Mutational analysis of a nanobody against a DUF1850 domain-containing protein

The starting design is a 121-residue nanobody (VHH) modelled on a DUF1850 domain-containing protein from Pseudomonadota. Nothing here rests on binding measurements: every structure and every outcome is a prediction.

Target sequence: MLGTLCLVAGALSASEPATHFTLRWQHSIEKIAWEEDYSVAGTWLVLTGARIRGSGAGMDPPEGAWLDHGVWHYRLADPWRERVVLARSPYVRDYDMCIDGACAPLHHWIPVSAGTTTLSACARPDTAG

Starting nanobody sequence: QVQLVESGGGLVQAGGSLRLSCAASGFTFSTYAMHWYRQAPGKEREWVAAISSRESVAHYADSVKGRFTISRDNAKNTVYLQMNSLKPEDTAVYYCNVPEVYAGLRSKNYWGQGTQVTVSS

The predicted pose of the binder on its target:
């Protein structure tokens, strides 16, 4: 078992075995499609790459971002995250989470009504019990 | 409120060593990863090192690997940066940082006031 992704919102929690995942969402007003790729590595979520696509003017990609076929790509010098916070609302499209090419809305794991959801790497995988 | 106070900077000759400290308060230090950044005159702030809250797992920017060591003491709410084999290129104001990271390039960052490190040749 190389990694487990944990999701926590208030008193609710869920977990999923994963060594990597992609978050996908749309910026609500500017309709900018955003994707972030992560590895689950011990105690860290590691941002391994990201993509921004759409027509949003004034989008400020990070220093060193590059444009390829109409898509901005970026990586960060500090990709190490113990926690990644997802602001959620029932009035906007939820995040999608993709693992091994299979994507589902985040409410598959934690309902939107639970509010702000925090992702982290779990140190202890859950085994069949 | 979150407070971060760096200390231990100074003037040192190339090849020398310094140990920086960052005293933290206003949050549960032992449950947050801690980071060091630096900013040289006329340059963007750059990441230097990070250490996890669990297991104290550390990572470093390539420019400092093998020369710098980040550590933490949860009983003292303090993170450290041991800097060895210092080069003039290490001259910068050094900041400790605790981020609250949101997906999509949005972070709430808490910074200290910084401590100056000057490495003379």
């Amino acid at each position: 078992m190389l990694g487990t992704l944990c999701l926590v919102a208030g008193a609710l929690s869920a977990s999923e075995p994963a060594t990597h995942f992609t978050l996908r969402w749309q910026h609500s007003i500017e309709k900018i499609a955003w994707e972030e790729d992560y590895s689950v590595a011990g105690t860290w979520l590691v941002l391994t790459g990201a993509r921004i696509r759409g027509s949003g003017a004034g989008m400020d990609p990070p220093e060193g971002a590059w444009l390829d076929h109409g898509v901005w790509h970026y990586r960060l010098a500090d990709p190490w995250r113990e926690r990644v916070v997802l602001a959620r609302s029932p009035y906007v499209r939820d995040y999608d989470m993709c693992i091994d090419g299979a994507c589902a809305p985040l409410h598959h794991w934690i309902p939107v009504s639970a509010g702000t959801t925090t992702l982290s790497a779990c140190a202890r995988p859950d085994t069949a019990g | 409120q979150v407070q971060l106070v760096e200390s231990g900077g100074g003037l040192v000759q190339a090849g020398g060593s310094l140990r920086l400290s960052c005293a933290a308060s206003g949050f549960t230090f032992s449950t947050y990863a801690m980071h060091w950044y630096r900013q040289a005159p006329g340059k963007e702030r750059e990441w230097v090192a990070a250490i996890s809250s669990r297991e104290s797992v550390a990572h470093y920017a390539d420019s400092v690997k093998g020369r710098f060591t980040i550590s933490r003491d949860n009983a003292k709410n303090t993170v450290y940066l041991q800097m060895n084999s210092l080069k003039p290129e290490d001259t910068a104001v050094y900041y400790c940082n605790v981020p609250e990271v949101y997906a999509g390039l949005r972070s709430k960052n808490y910074w200290g006031q910084g401590t100056q490190v000057t490495v003379s040749s």

Residues are numbered sequentially along each chain, not by an antibody scheme. The nanobody's CDR1 and CDR2 sit against target T43, W44, W80, E82 and R83, while its framework residues Y37 and W47 hydrogen-bond to target D78. CDR3 pairs backbone to backbone with the target strand at V85 and extends toward target W25, W34 and E36. All mutations are in the nanobody, and each variant is made from and compared with the reference, the best design up to that point.

(1) With S53I in CDR2 and L105P in CDR3, predicted binding drops sharply. In the reference, S53 hydrogen-bonds to target E82 through both side chain and backbone, and L105 lies against target W34, P62 and Y74. The variant cannot be placed reliably on the target. Isoleucine has no hydroxyl to offer E82 and proline restricts the loop, so either could be responsible. The starting design remains the reference.

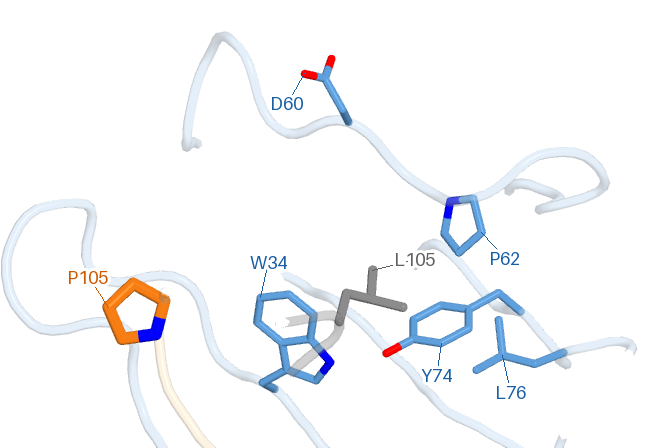
L105P, laid onto the earlier design's pose near target W34, P62 and Y74, with the old side chain gray, the new one orange and target residues blue. Dashes in these pictures mark polar contacts in a single prediction; the text counts only contacts that most of the models share.

(2) Compared with the reference, the binder carrying S52T and R54F in CDR2 shows a large loss of predicted affinity. S52 originally rests on target W44, while R54 touches T43 and hydrogen-bonds to E82 and the backbone of A121. No dependable binding geometry emerges for the variant. Branching at 52 may crowd the loop, and phenylalanine lacks arginine's polar groups, but the effects cannot be separated. Neither mutation is kept.

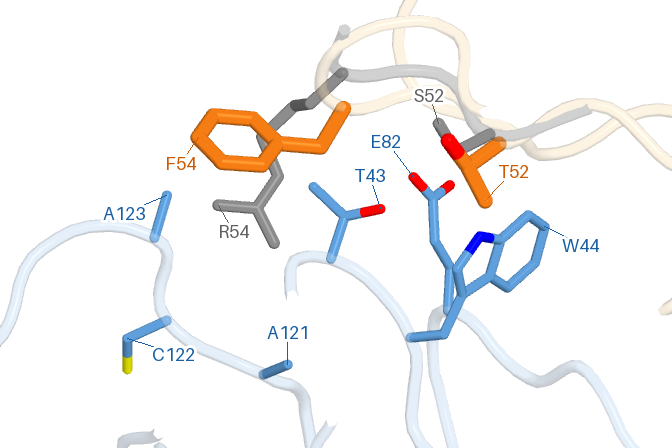
S52T and R54F, laid onto the earlier design's pose near target T43, W44, E82 and A121.

(3) P99K in CDR3 is a predicted improvement. Proline makes no lasting contact with the target, whereas lysine forms a salt bridge with target D78. Nanobody V57 also comes to rest on target W44. The gain plausibly comes from placing a long, positive side chain beside an acidic residue, although removing proline may also relax the loop. This variant becomes the reference.

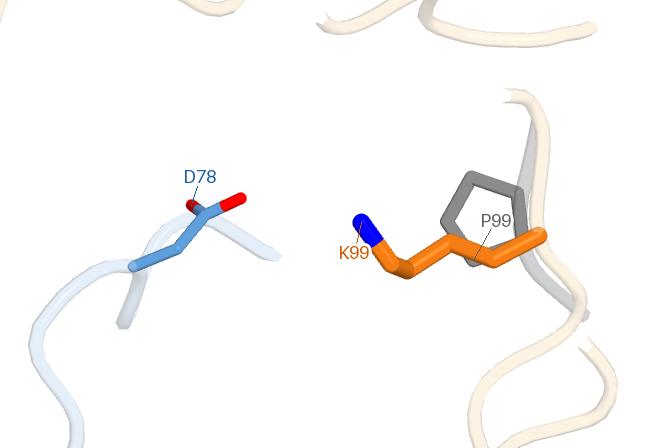
P99K with target D78.

(4) For A103P and L105G in CDR3, the predicted consequence for complex formation is a gain. A103 contacts target W25 and shares a backbone hydrogen bond with V85. Proline gives up that bond but nestles among target L23, W25, V84, L86 and Y95, a hydrophobic pocket suited to its nonpolar ring. G105 trades leucine's packing for a backbone hydrogen bond to target E36. The pair is carried forward, with their separate contributions unresolved by this variant.

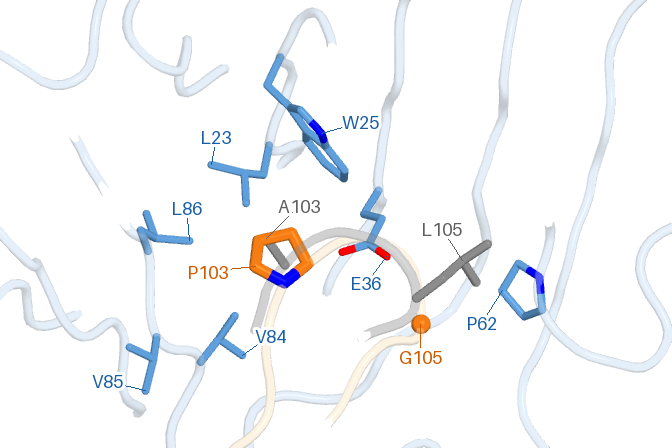
A103P and L105G with target L23, W25, E36, V84 and L86.

(5) With Y32K in CDR1 and A50P in CDR2, binding rises in the model. Position 32 only grazes target E82 and R83, as either tyrosine or lysine. A50 contacts target W44, and proline extends that contact to W80, while nanobody E100 now lies against target V85. A compact ring against the tryptophans is a reasonable explanation, but lysine could also contribute through its charge. Both mutations enter the reference.

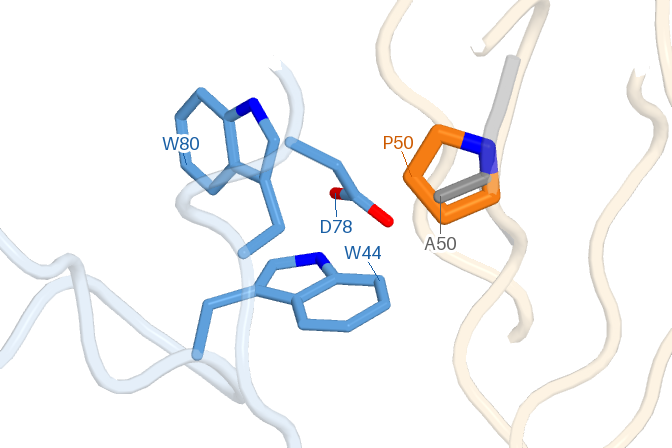
A50P with target W44, D78 and W80.

(6) Relative to the reference, G104I in CDR3 causes a large loss of predicted affinity. Glycine hydrogen-bonds through its backbone to target E36, and with isoleucine the model finds no convincing placement for the nanobody. The loop probably needs either the small size of glycine or a backbone conformation that a branched residue resists. G104 is retained.

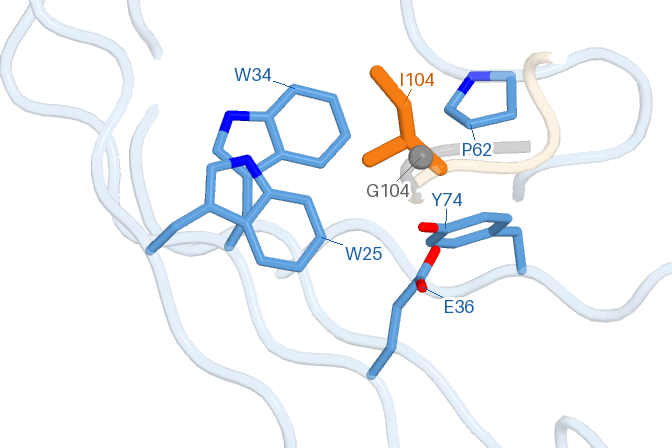
G104I with target W25, W34 and E36.

(7) T31Y in CDR1 is predicted to be about neutral. Both residues hydrogen-bond to target R83 through the backbone, which would explain the tolerance of a larger side chain. The salt bridge from nanobody K99 to target D78 disappears without an evident net cost, a caution against attributing variant 3's gain wholly to that bridge. The reference is unchanged.

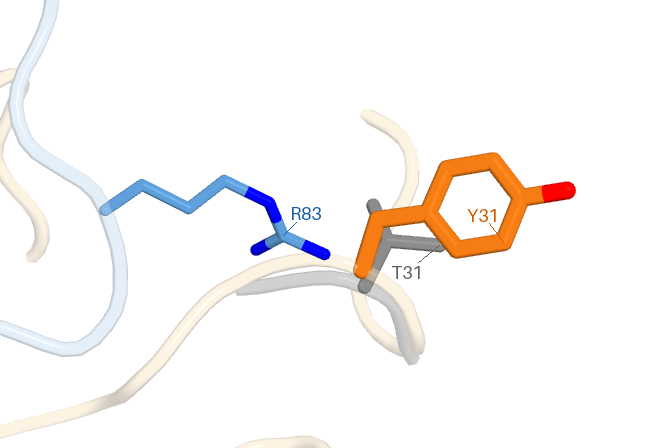
T31Y with target R83.

(8) The predicted effect of E100M in CDR3 on complex formation is a large loss. Methionine lies against target V85 just as glutamate does, and the differences appear in CDR2. Nanobody P50 loses target W80, S52 loses its hydrogen bond to T43, and R54 loses its backbone bond to E82, while S56 and A58 make new contacts around W44. Glutamate may help hold the binding geometry, but the local contacts do not explain the result. E100 stays.

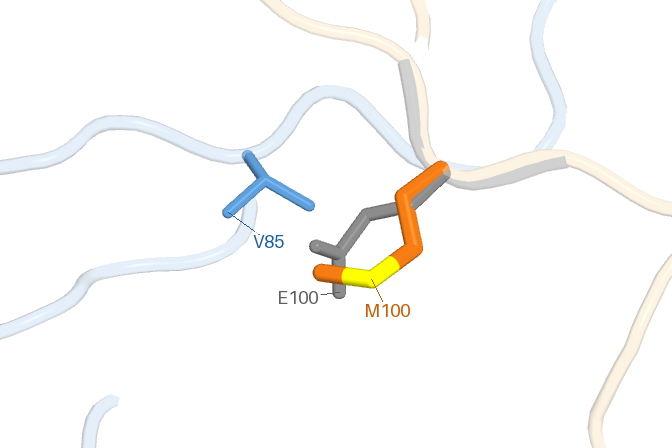
E100M with target V85.

(9) With P50D and H59M in CDR2, modelled binding holds roughly steady. Aspartate keeps contact with target W44, loses W80 and brings a negative charge close to D78. Methionine covers both tryptophans, as histidine does. Elsewhere, nanobody W47 gains contact with target A77, K99 approaches the like-charged R81, and A33 and V57 lose interactions with W44. The mutations may offset each other or may each be mild. Neither is adopted.

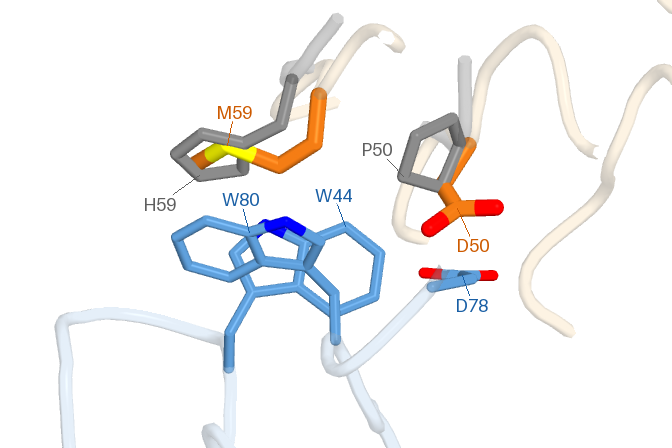
P50D and H59M with target W44, D78 and W80.

(10) Against the reference, the binder carrying T31R in CDR1 and P50L in CDR2 shows much lower predicted affinity. R31 keeps the backbone bond to target R83, and L50 still touches W44 and W80. However, nanobody A33 loses contact with W44, and the hydrogen bonds from W47 to target D78 and from S52 to target T43 are lost. Leucine may wedge the surfaces apart, or arginine may be repelled by R83. The pair is discarded.

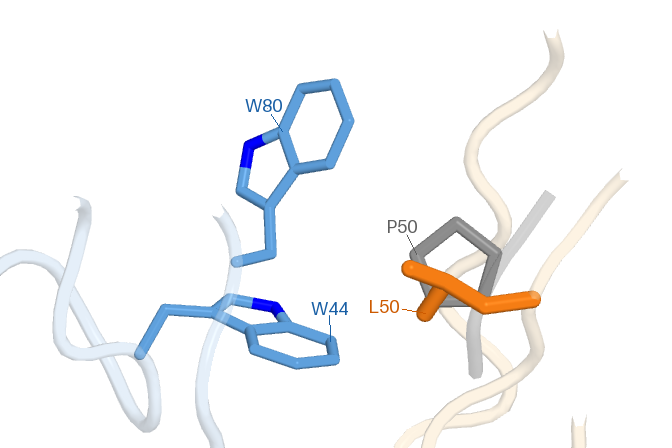
P50L with target W44 and W80.

(11) P103A, a reversion in CDR3, is a predicted setback. Alanine restores the backbone bond to target V85 and keeps W25, but loses L23, V84, L86 and Y95. The bond from nanobody G105 to target E36, which has faded in the reference, also returns. This single mutation isolates proline's benefit and suggests that filling the pocket, perhaps together with stiffening the loop, outweighs these hydrogen bonds. P103 is retained.

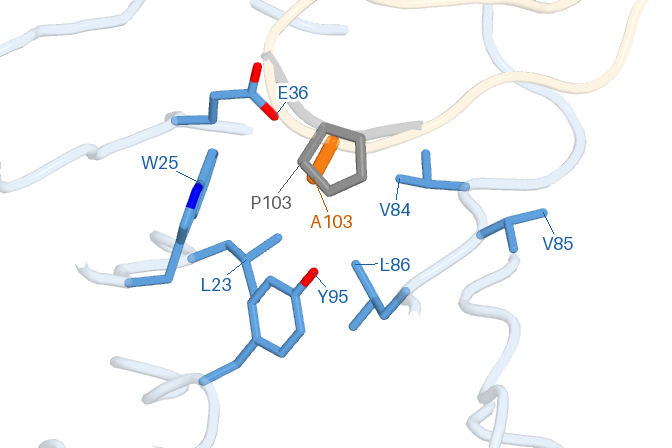
P103A with target L23, W25, V84, V85, L86 and Y95.

(12) For V101L and G105A in CDR3, the computed consequence for complex formation is a large loss. Leucine preserves valine's contact with target R81 and its backbone pairing with V85. Alanine packs against target P62, Y74 and L76, which glycine only brushes. Yet nanobody W47 loses its bond to target D78, P50 loses W80 and S52 loses its bond to T43, with S56 and A58 making new contacts nearby. The added bulk may shift the whole nanobody. Neither mutation is kept.

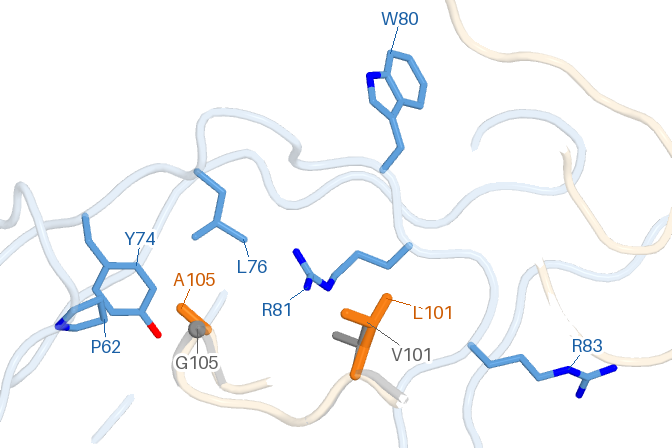
V101L and G105A with target P62, Y74, L76 and R81.

(13) With S52R and S53R in CDR2, binding falls steeply in the model. In the reference, S52 hydrogen-bonds to target T43 and rests on W44, and S53 hydrogen-bonds to E82. The variant has no well-defined position on the target. Although arginine complements the charge of E82, the pair probably cannot fit where the serines sit. The reference stands.

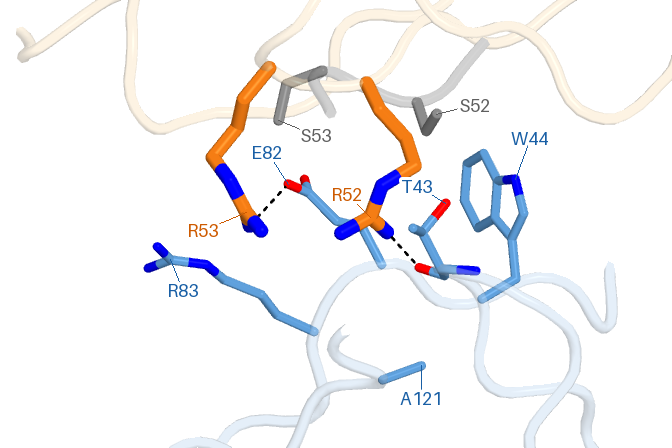
S52R and S53R with target T43, W44 and E82.

(14) In comparison with the reference, H59K in CDR2 brings a large loss of predicted affinity. Histidine spans target W44 and W80, while lysine touches only W80. Nanobody S56 and A58 gain contacts with these tryptophans, but R54 loses its backbone bond to target E82 and its contact with C122, and E55 leaves T43. Since methionine is tolerated in variant 9, the position seems to need an uncharged group covering both tryptophans, though not necessarily a ring. H59 stays.

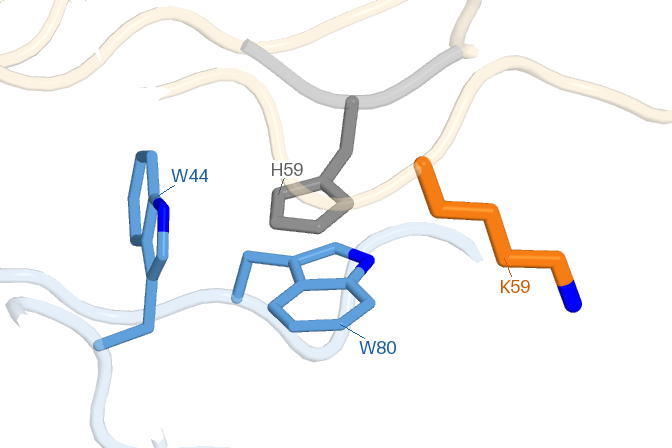
H59K with target W44 and W80.

(15) S52T in CDR2 together with V101L in CDR3 is a major predicted setback. Threonine touches target W44 and E82 but lacks serine's hydrogen bond to T43, while leucine again preserves the contacts with R81 and V85. Nanobody A33 loses its hold on target W44 and E82, possibly displaced by threonine's extra methyl group. Both mutations also occur in earlier, much poorer variants, but neither is examined alone. The reference is unchanged.

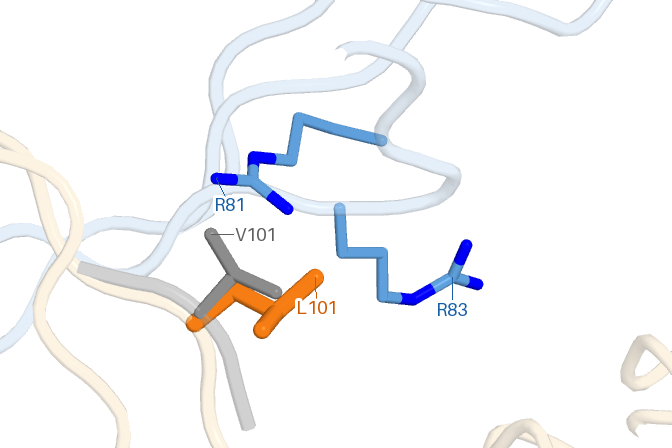
V101L with target R81 and R83.

The best design overall is variant 5, which carries Y32K, A50P, P99K, A103P and L105G. It is predicted to bind far better than the starting design, and its interface is modelled with confidence.

Final nanobody sequence: QVQLVESGGGLVQAGGSLRLSCAASGFTFSTKAMHWYRQAPGKEREWVAPISSRESVAHYADSVKGRFTISRDNAKNTVYLQMNSLKPEDTAVYYCNVKEVYPGGRSKNYWGQGTQVTVSS

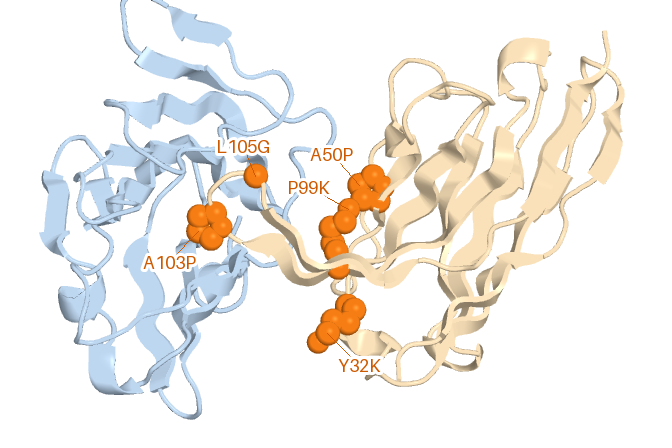
The whole final complex, with the target pale blue, the nanobody pale orange and side chains that differ from the start as orange spheres.

For this target, the predictions favor a close fit made largely by compact residues. In CDR3, they favor proline at 103 in the pocket formed by target L23, W25, V84, L86 and Y95, followed by glycine at 104 beside target E36. Lysine at 99 near target D78 and glutamate at 100 are also preferred, while V101 supplies backbone pairing with target V85. Target W44 and W80 are well covered by nanobody P50 and an uncharged residue at 59. Small, polar serines at 52 and 53, together with A33 and R54, engage the region around target T43 and E82, and framework Y37 and W47 hydrogen-bond to D78. Position 31 binds through its backbone and tolerates tyrosine.

The predictions most clearly disfavor isoleucine at 104, methionine at 100, lysine at 59 and a return to alanine at 103. Larger side chains at 52, 53 and 101, and leucine at 50, also warrant caution, though that evidence comes only from paired mutations. Mutations that keep or add local contacts can still lower predicted affinity, often alongside lost contacts in CDR2, so each is best judged across the whole interface.